The target is an LprI-like (lysozyme inhibitor) N-terminal domain-containing protein from Pseudomonadota, possibly just one domain of it. The binding site is mostly helical, with a few loop residues, and mixes hydrophobic and charged side chains.

Target sequence: MIRTYLAAAFLALLPVPGLAQSCDGYTQLEMSFCAKDRWAVADDELNRLWRMVKPLADGQGHGAQLLQEQRDWLRRRDATCEPELSGGGSAAPMTYWFCMEEMTAARNTALRARLP

The binder is a nanobody, numbered sequentially along its chain, as is the target.

Starting design: DVQLVESGGGLVQPGGSLRLSCAASESTLSGHTLAWYRQGPGEQRELVAVINAAGLTAYADSVKGRFTISRDNAKNMVYLLMSNLRPEDTAVYYCNRLSAEPWGQGTQVTVSS

Co-folded model of the target and the binder:
Amino acid sequence: MIRTYLAAAFLALLPVPGLAQSCDGYTQLEMSFCAKDRWAVADDELNRLWRMVKPLADGQGHGAQLLQEQRDWLRRRDATCEPELSGGGSAAPMTYWFCMEEMTAARNTALRARLP
Amino acid sequence: DVQLVESGGGLVQPGGSLRLSCAASESTLSGHTLAWYRQGPGEQRELVAVINAAGLTAYADSVKGRFTISRDNAKNMVYLLMSNLRPEDTAVYYCNRLSAEPWGQGTQVTVSS
Repeated sequence: MIRTYLAAAFLALLPVPGLAQSCDGYTQLEMSFCAKDRWAVADDELNRLWRMVKPLADGQGHGAQLLQEQRDWLRRRDATCEPELSGGGSAAPMTYWFCMEEMTAARNTALRARLP
Repeated sequence: DVQLVESGGGLVQPGGSLRLSCAASESTLSGHTLAWYRQGPGEQRELVAVINAAGLTAYADSVKGRFTISRDNAKNMVYLLMSNLRPEDTAVYYCNRLSAEPWGQGTQVTVSS
């Protein structure tokens, strides 16, 4: 199974068809589901990249170091983004998921750079 | 990181409008979430508006419906259009990435008769 599934502490990351909210909501809370869905796409890509990069690093003798880097990144992501939940009234869930998406997309770029 | 410079502030009467600009010195704001914050006299800095890389936006409850954040990635610019301004909107306005330091000098907005 996916090594980054700890980042998927959320229940079922894939929305059920027809239950996933689009970006069409009127309230900022409703629109935050679209922001969460965007993060989930980035998280799926993270897990896909991890399944390719980690075995390469293992074969090169750097797998333990890469695993520690990933754990440190997860902690940094959470520490960076969690304060957004307390900061902005009805905007807070959206700023949280914007932060999560941006950090995950940046990590994906870094992992992609490790592929031949 | 990108250095961001705010401009467009000034003195305006209640009910008036201003457009603030945030210029990046680097070649791209693409991929980044950008935000406007403000700090009034004796107050803590607060989030005003935020826009992610895809153009999704959110606003502080106190400005929703009156302010609009936008971005122009080709020009490396972020904007804040402020309408129906009130005296309580008086503050120094800052543009930044989420959770970023350092802060720029900001641009003063004063809403007064």

All structures, and all verdicts on binding, are computed rather than measured. Each mutant is made from the baseline, the best design so far, and compared with it.

What is the expected outcome of Thr57Ala, in CDR2, relative to the baseline?

Prediction: Binding likely improves, and Ala57 joins the baseline. Threonine only grazes the target's Met94 and Phe98; the smaller alanine grazes these and Gln28. Such faint contacts do not explain the gain.

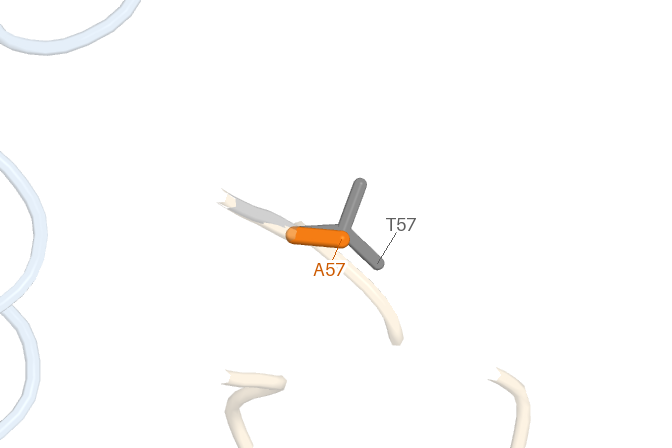
Thr57Ala, with no target residue near enough to draw; in the close-ups, old side chains are gray, new ones orange and target residues blue. Dashes in these pictures mark polar contacts in a single prediction; the text goes by what most predictions agree on, which may be fewer bonds.

If only mutants that improve binding are worth making, does Val50Ile, in CDR2, qualify?

Prediction: It doesn't; modelled binding drops sharply. Valine rests on the target's Phe98, and isoleucine on both Phe98 and Thr95. Elsewhere, the binder's Leu47 gains packing and Ala58 trades target Ala91 for Met31, while Tyr59 and Asp61 lose their hydrogen bonds to target Gln28 and Ser90. One extra carbon may be enough to shift the binder.

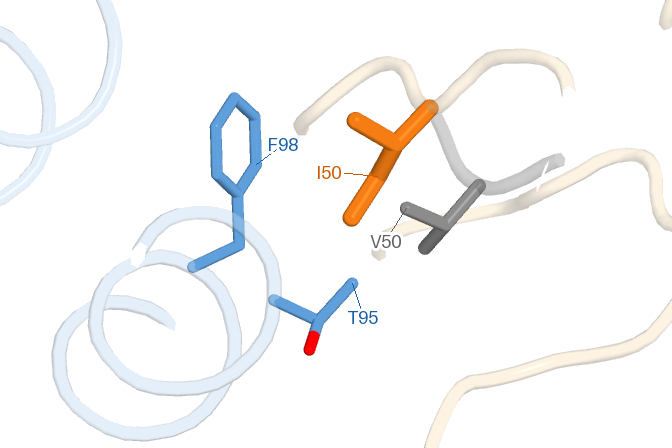
Val50Ile beside target Thr95 and Phe98.

In which direction does Thr33Val, in CDR1, push binding?

Prediction: Upward, so the baseline now carries Val33 as well as Ala57. Threonine packs against the target's Phe98 and hydrogen-bonds to Glu102 through both side chain and backbone. Valine gives up the side-chain bond, keeps the backbone one and packs against both residues. A similarly shaped but nonpolar group seems better suited to this spot beside an aromatic ring.

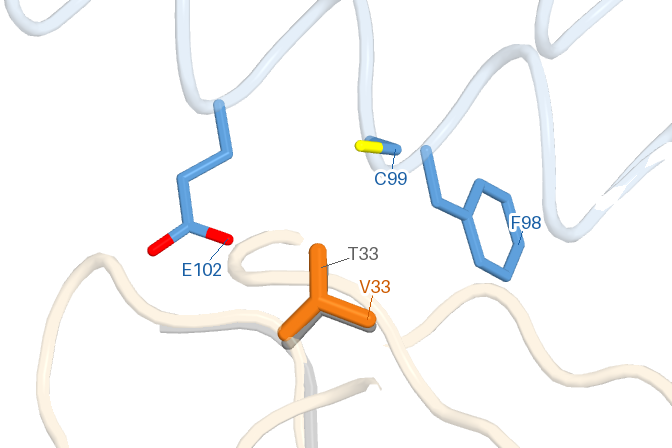
Thr33Val with target Phe98, Cys99 and Glu102.

What would you expect Val50Tyr to do to binding strength, if anything?

Prediction: Probably weaken it greatly. Valine sits against the target's Thr95 and Phe98. With tyrosine the nanobody docks differently, and the new side chain lies against target Leu85 and hydrogen-bonds to its backbone. The ring is presumably too big for valine's place.

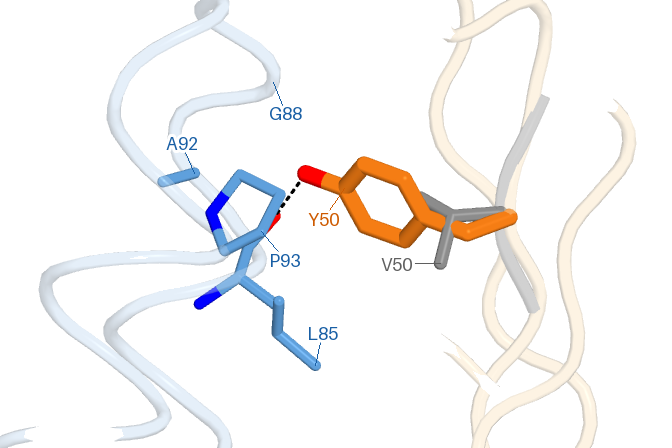
Val50Tyr with target Leu85, Gly88, Ala92 and Pro93, the baseline binder superposed on the mutant.

Does Val50Thr make a better or a worse binder?

Prediction: A much worse binder in the model. Threonine touches the target's Thr95 and Phe98 just as valine does, so the contacts alone give no reason. Burying a hydroxyl against this largely nonpolar surface may be costly, which would mean that polarity matters here along with size.

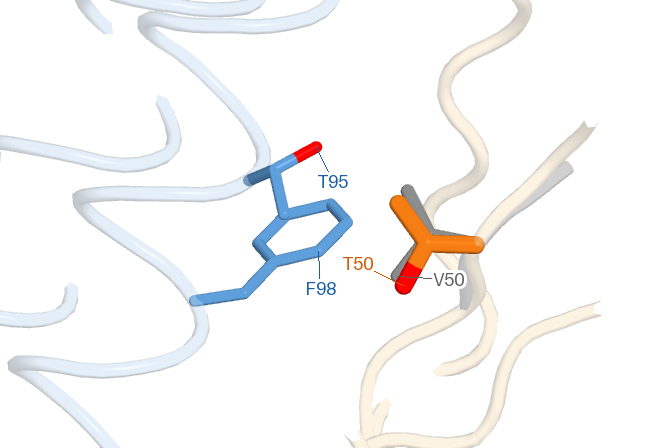
Val50Thr next to target Thr95 and Phe98.

How should Ser99Arg, in CDR3, compare with the baseline?

Prediction: Binding is likely comparable, and serine stays. Serine hydrogen-bonds to the target's Glu84. Arginine forms a salt bridge with it, packs against it and Pro83, and hydrogen-bonds to the Thr80 backbone; the binder's Leu56 also picks up target Ala35 and Met94. The cost of desolvating and ordering a long, charged side chain may cancel these additions.

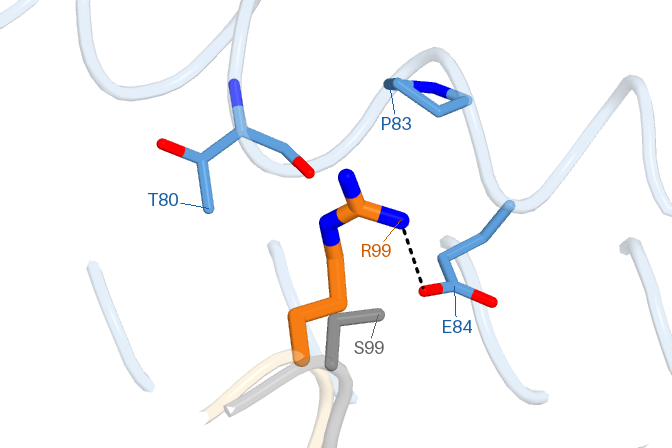
Ser99Arg with target Thr80, Pro83 and Glu84.

Does His32Tyr, in CDR1, qualify as an improvement?

Prediction: It doesn't; computed binding is flat. Histidine hydrogen-bonds to the target's Glu102, which tyrosine only brushes, and the binder's Val50 loses touch with target Thr95. The histidine's bond appears dispensable.

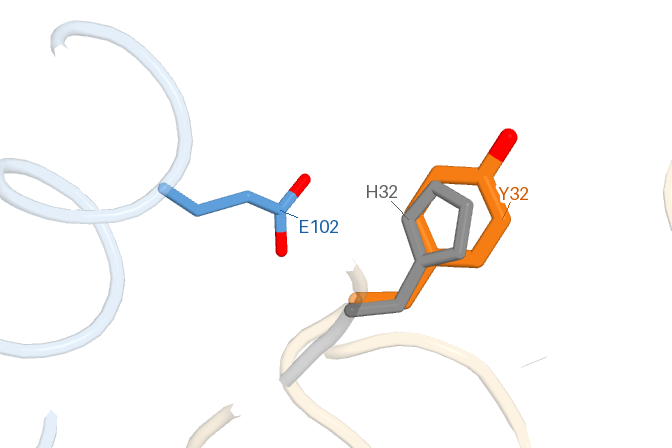
His32Tyr near target Glu102.

Which way does Arg97Lys, in CDR3, move binding?

Prediction: Nowhere; it stays about level. Arginine forms a salt bridge with the target's Glu102 in the starting design, but has no consistent target contact in the current baseline. Nor does lysine, so exchanging one positive side chain for another probably disturbs little.

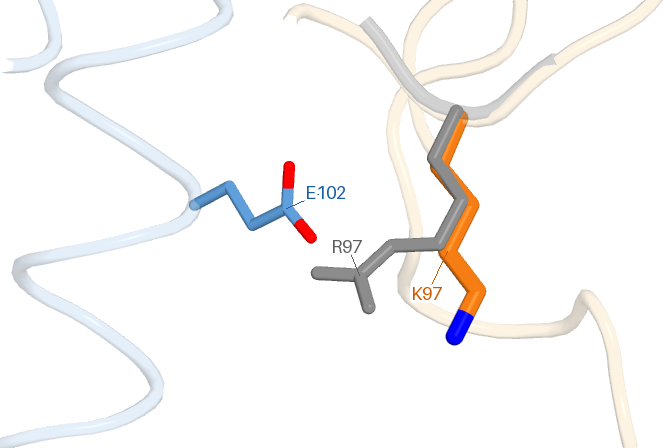
Arg97Lys and target Glu102.

What, if anything, would Asn52Leu, in CDR2, do to binding?

Prediction: Probably weaken it severely. Asparagine packs against the target's Phe98 and hydrogen-bonds to Glu101. Leucine is similar in size but cannot make that bond, a plausible cause. The mutant cannot be placed reliably on the target, so its contacts are unknown.

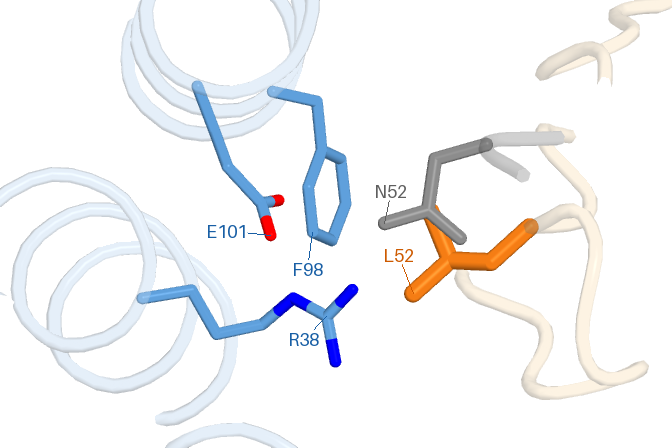
Asn52Leu with target Arg38, Phe98 and Glu101.

Is the binder better or worse with Asn52Asp?

Prediction: Far worse, with no trustworthy model of the complex. Aspartate keeps asparagine's shape but replaces the hydrogen-bond donor with a negative charge, which the target's Glu101 would likely repel. Shape alone seems insufficient here.

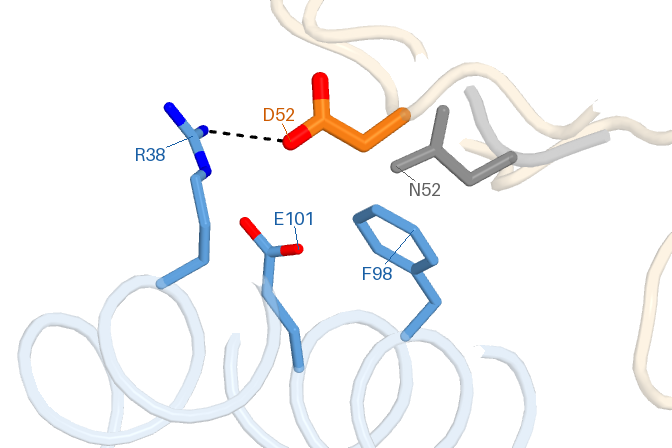
Asn52Asp near target Arg38, Phe98 and Glu101.

What outcome do you expect for Leu56Ser, in CDR2?

Prediction: Binding is likely much impaired. Leucine lies against the target's Cys23 and Phe98, whereas the serine mutant finds no convincing placement. A short, polar side chain would leave this hydrophobic patch uncovered, which may account for the loss.

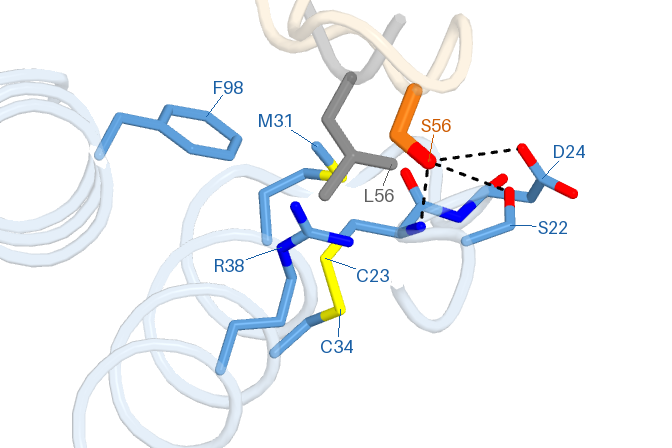
Leu56Ser among target residues including Cys23, Met31, Cys34 and Phe98.

Would Ile51Ser, in CDR2, make the cut as an improvement?

Prediction: It wouldn't; expected binding hardly changes. Both isoleucine and serine make only glancing contact with the target's Phe98. Although it lies between the binder's sensitive Val50 and Asn52, this side chain seems to contribute little to the interface.

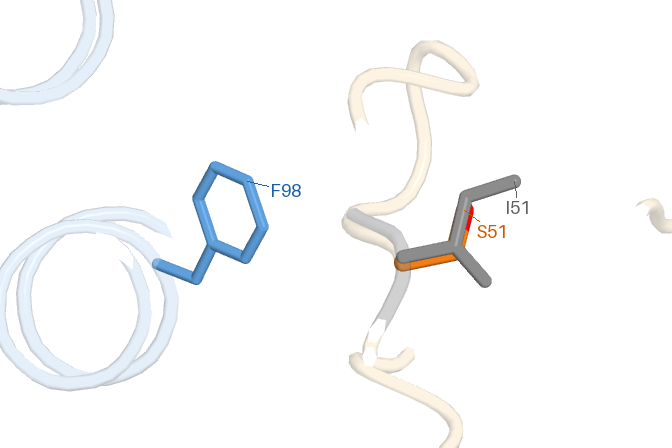
Ile51Ser and target Phe98.

In which direction does Val50Ile push binding now that the baseline carries Val33?

Prediction: Steeply downward, as before. Both side chains pack against the target's Thr95 and Phe98. The binder's Ala58 leaves target Ala91 for Met31 and Phe98, Tyr59 loses its bond to Gln28, and Asp61 swaps its bond to the Ser90 backbone for one to Gln28. The similar rearrangement supports the idea that extra bulk displaces this stretch of the binder.

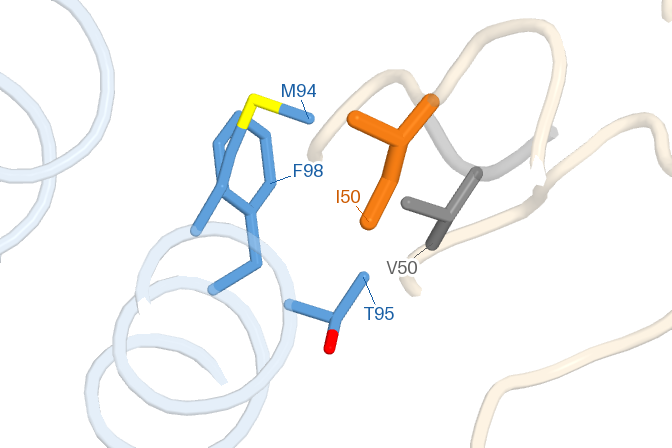
Val50Ile with target Met94, Thr95 and Phe98.

What effect, if any, would you expect from Tyr59Phe, in CDR2?

Prediction: Probably next to none. Tyrosine hydrogen-bonds to the target's Gln28 through its backbone, and phenylalanine does the same. The missing hydroxyl plays no part in that bond.

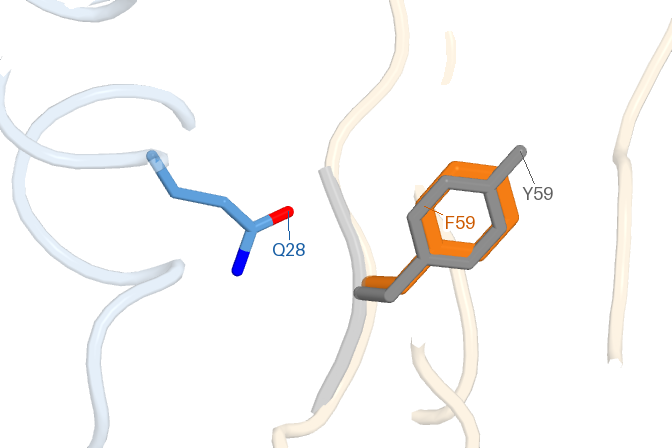
Tyr59Phe beside target Gln28.

Does Asn52Glu give a better or a worse binder?

Prediction: A far worse one, which the model cannot dock with confidence. Like aspartate, glutamate probably brings a negative charge toward the target's Glu101 where asparagine offers a hydrogen bond. Its added length could also disturb the packing against target Phe98.

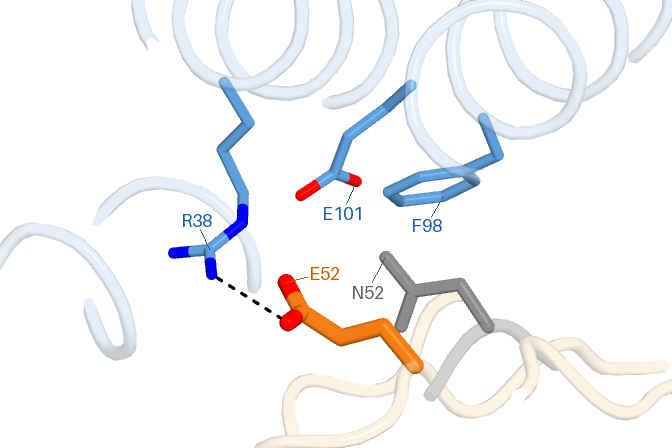
Asn52Glu alongside target Arg38, Phe98 and Glu101.

How is Asn52Arg expected to fare against the baseline?

Prediction: Binding is likely badly impaired, again without a reliable complex. Arginine could in principle pair with the target's Glu101, but it may be too long for asparagine's place against Phe98, and the target's positive Arg38 is nearby. Together, the substitutions here suggest a need for a compact, neutral hydrogen-bond donor.

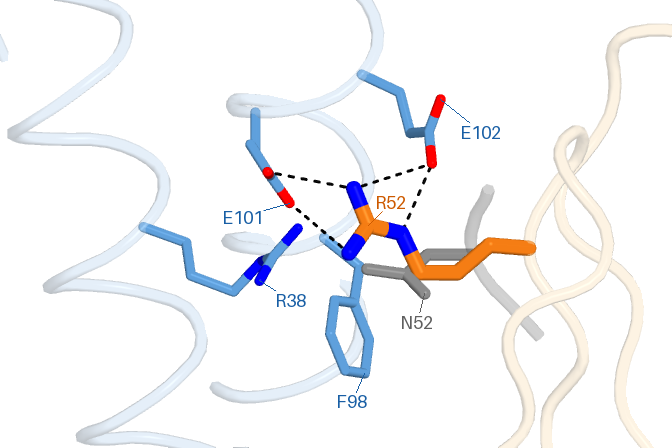
Asn52Arg with target Arg38, Phe98, Glu101 and Glu102.

The best design overall is Thr33Val/Thr57Ala. It is predicted to bind better than the starting design, and its interface is modelled with confidence.

Final design: DVQLVESGGGLVQPGGSLRLSCAASESTLSGHVLAWYRQGPGEQRELVAVINAAGLAAYADSVKGRFTISRDNAKNMVYLLMSNLRPEDTAVYYCNRLSAEPWGQGTQVTVSS

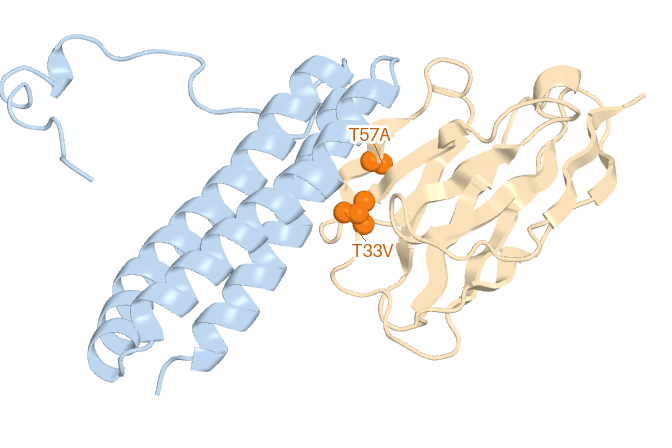
The final complex, target in pale blue and binder in pale orange, with the substituted side chains as orange spheres.

The predictions favor a binder that fits closely around the target's Phe98, using positions 33, 50, 52 and 56. They prefer valine to threonine at 33, with its backbone bond to target Glu102 retained. At 50 they favor a small, nonpolar valine against target Thr95 and Phe98; at 52, an asparagine bonded to Glu101; and at 56, a hydrophobic leucine reaching Cys23. Alanine is preferred at 57, for reasons the contacts leave open.

Around this core, binder positions 32, 51, 59, 97 and 99 each tolerate the one substitution tried, without predicted gain. The binder's Ala58, Asp61, Lys64 and Leu98 also touch the target but remain untested. The predictions argue against extra bulk or a hydroxyl at 50, a charged or purely hydrophobic side chain at 52, and a small polar one at 56.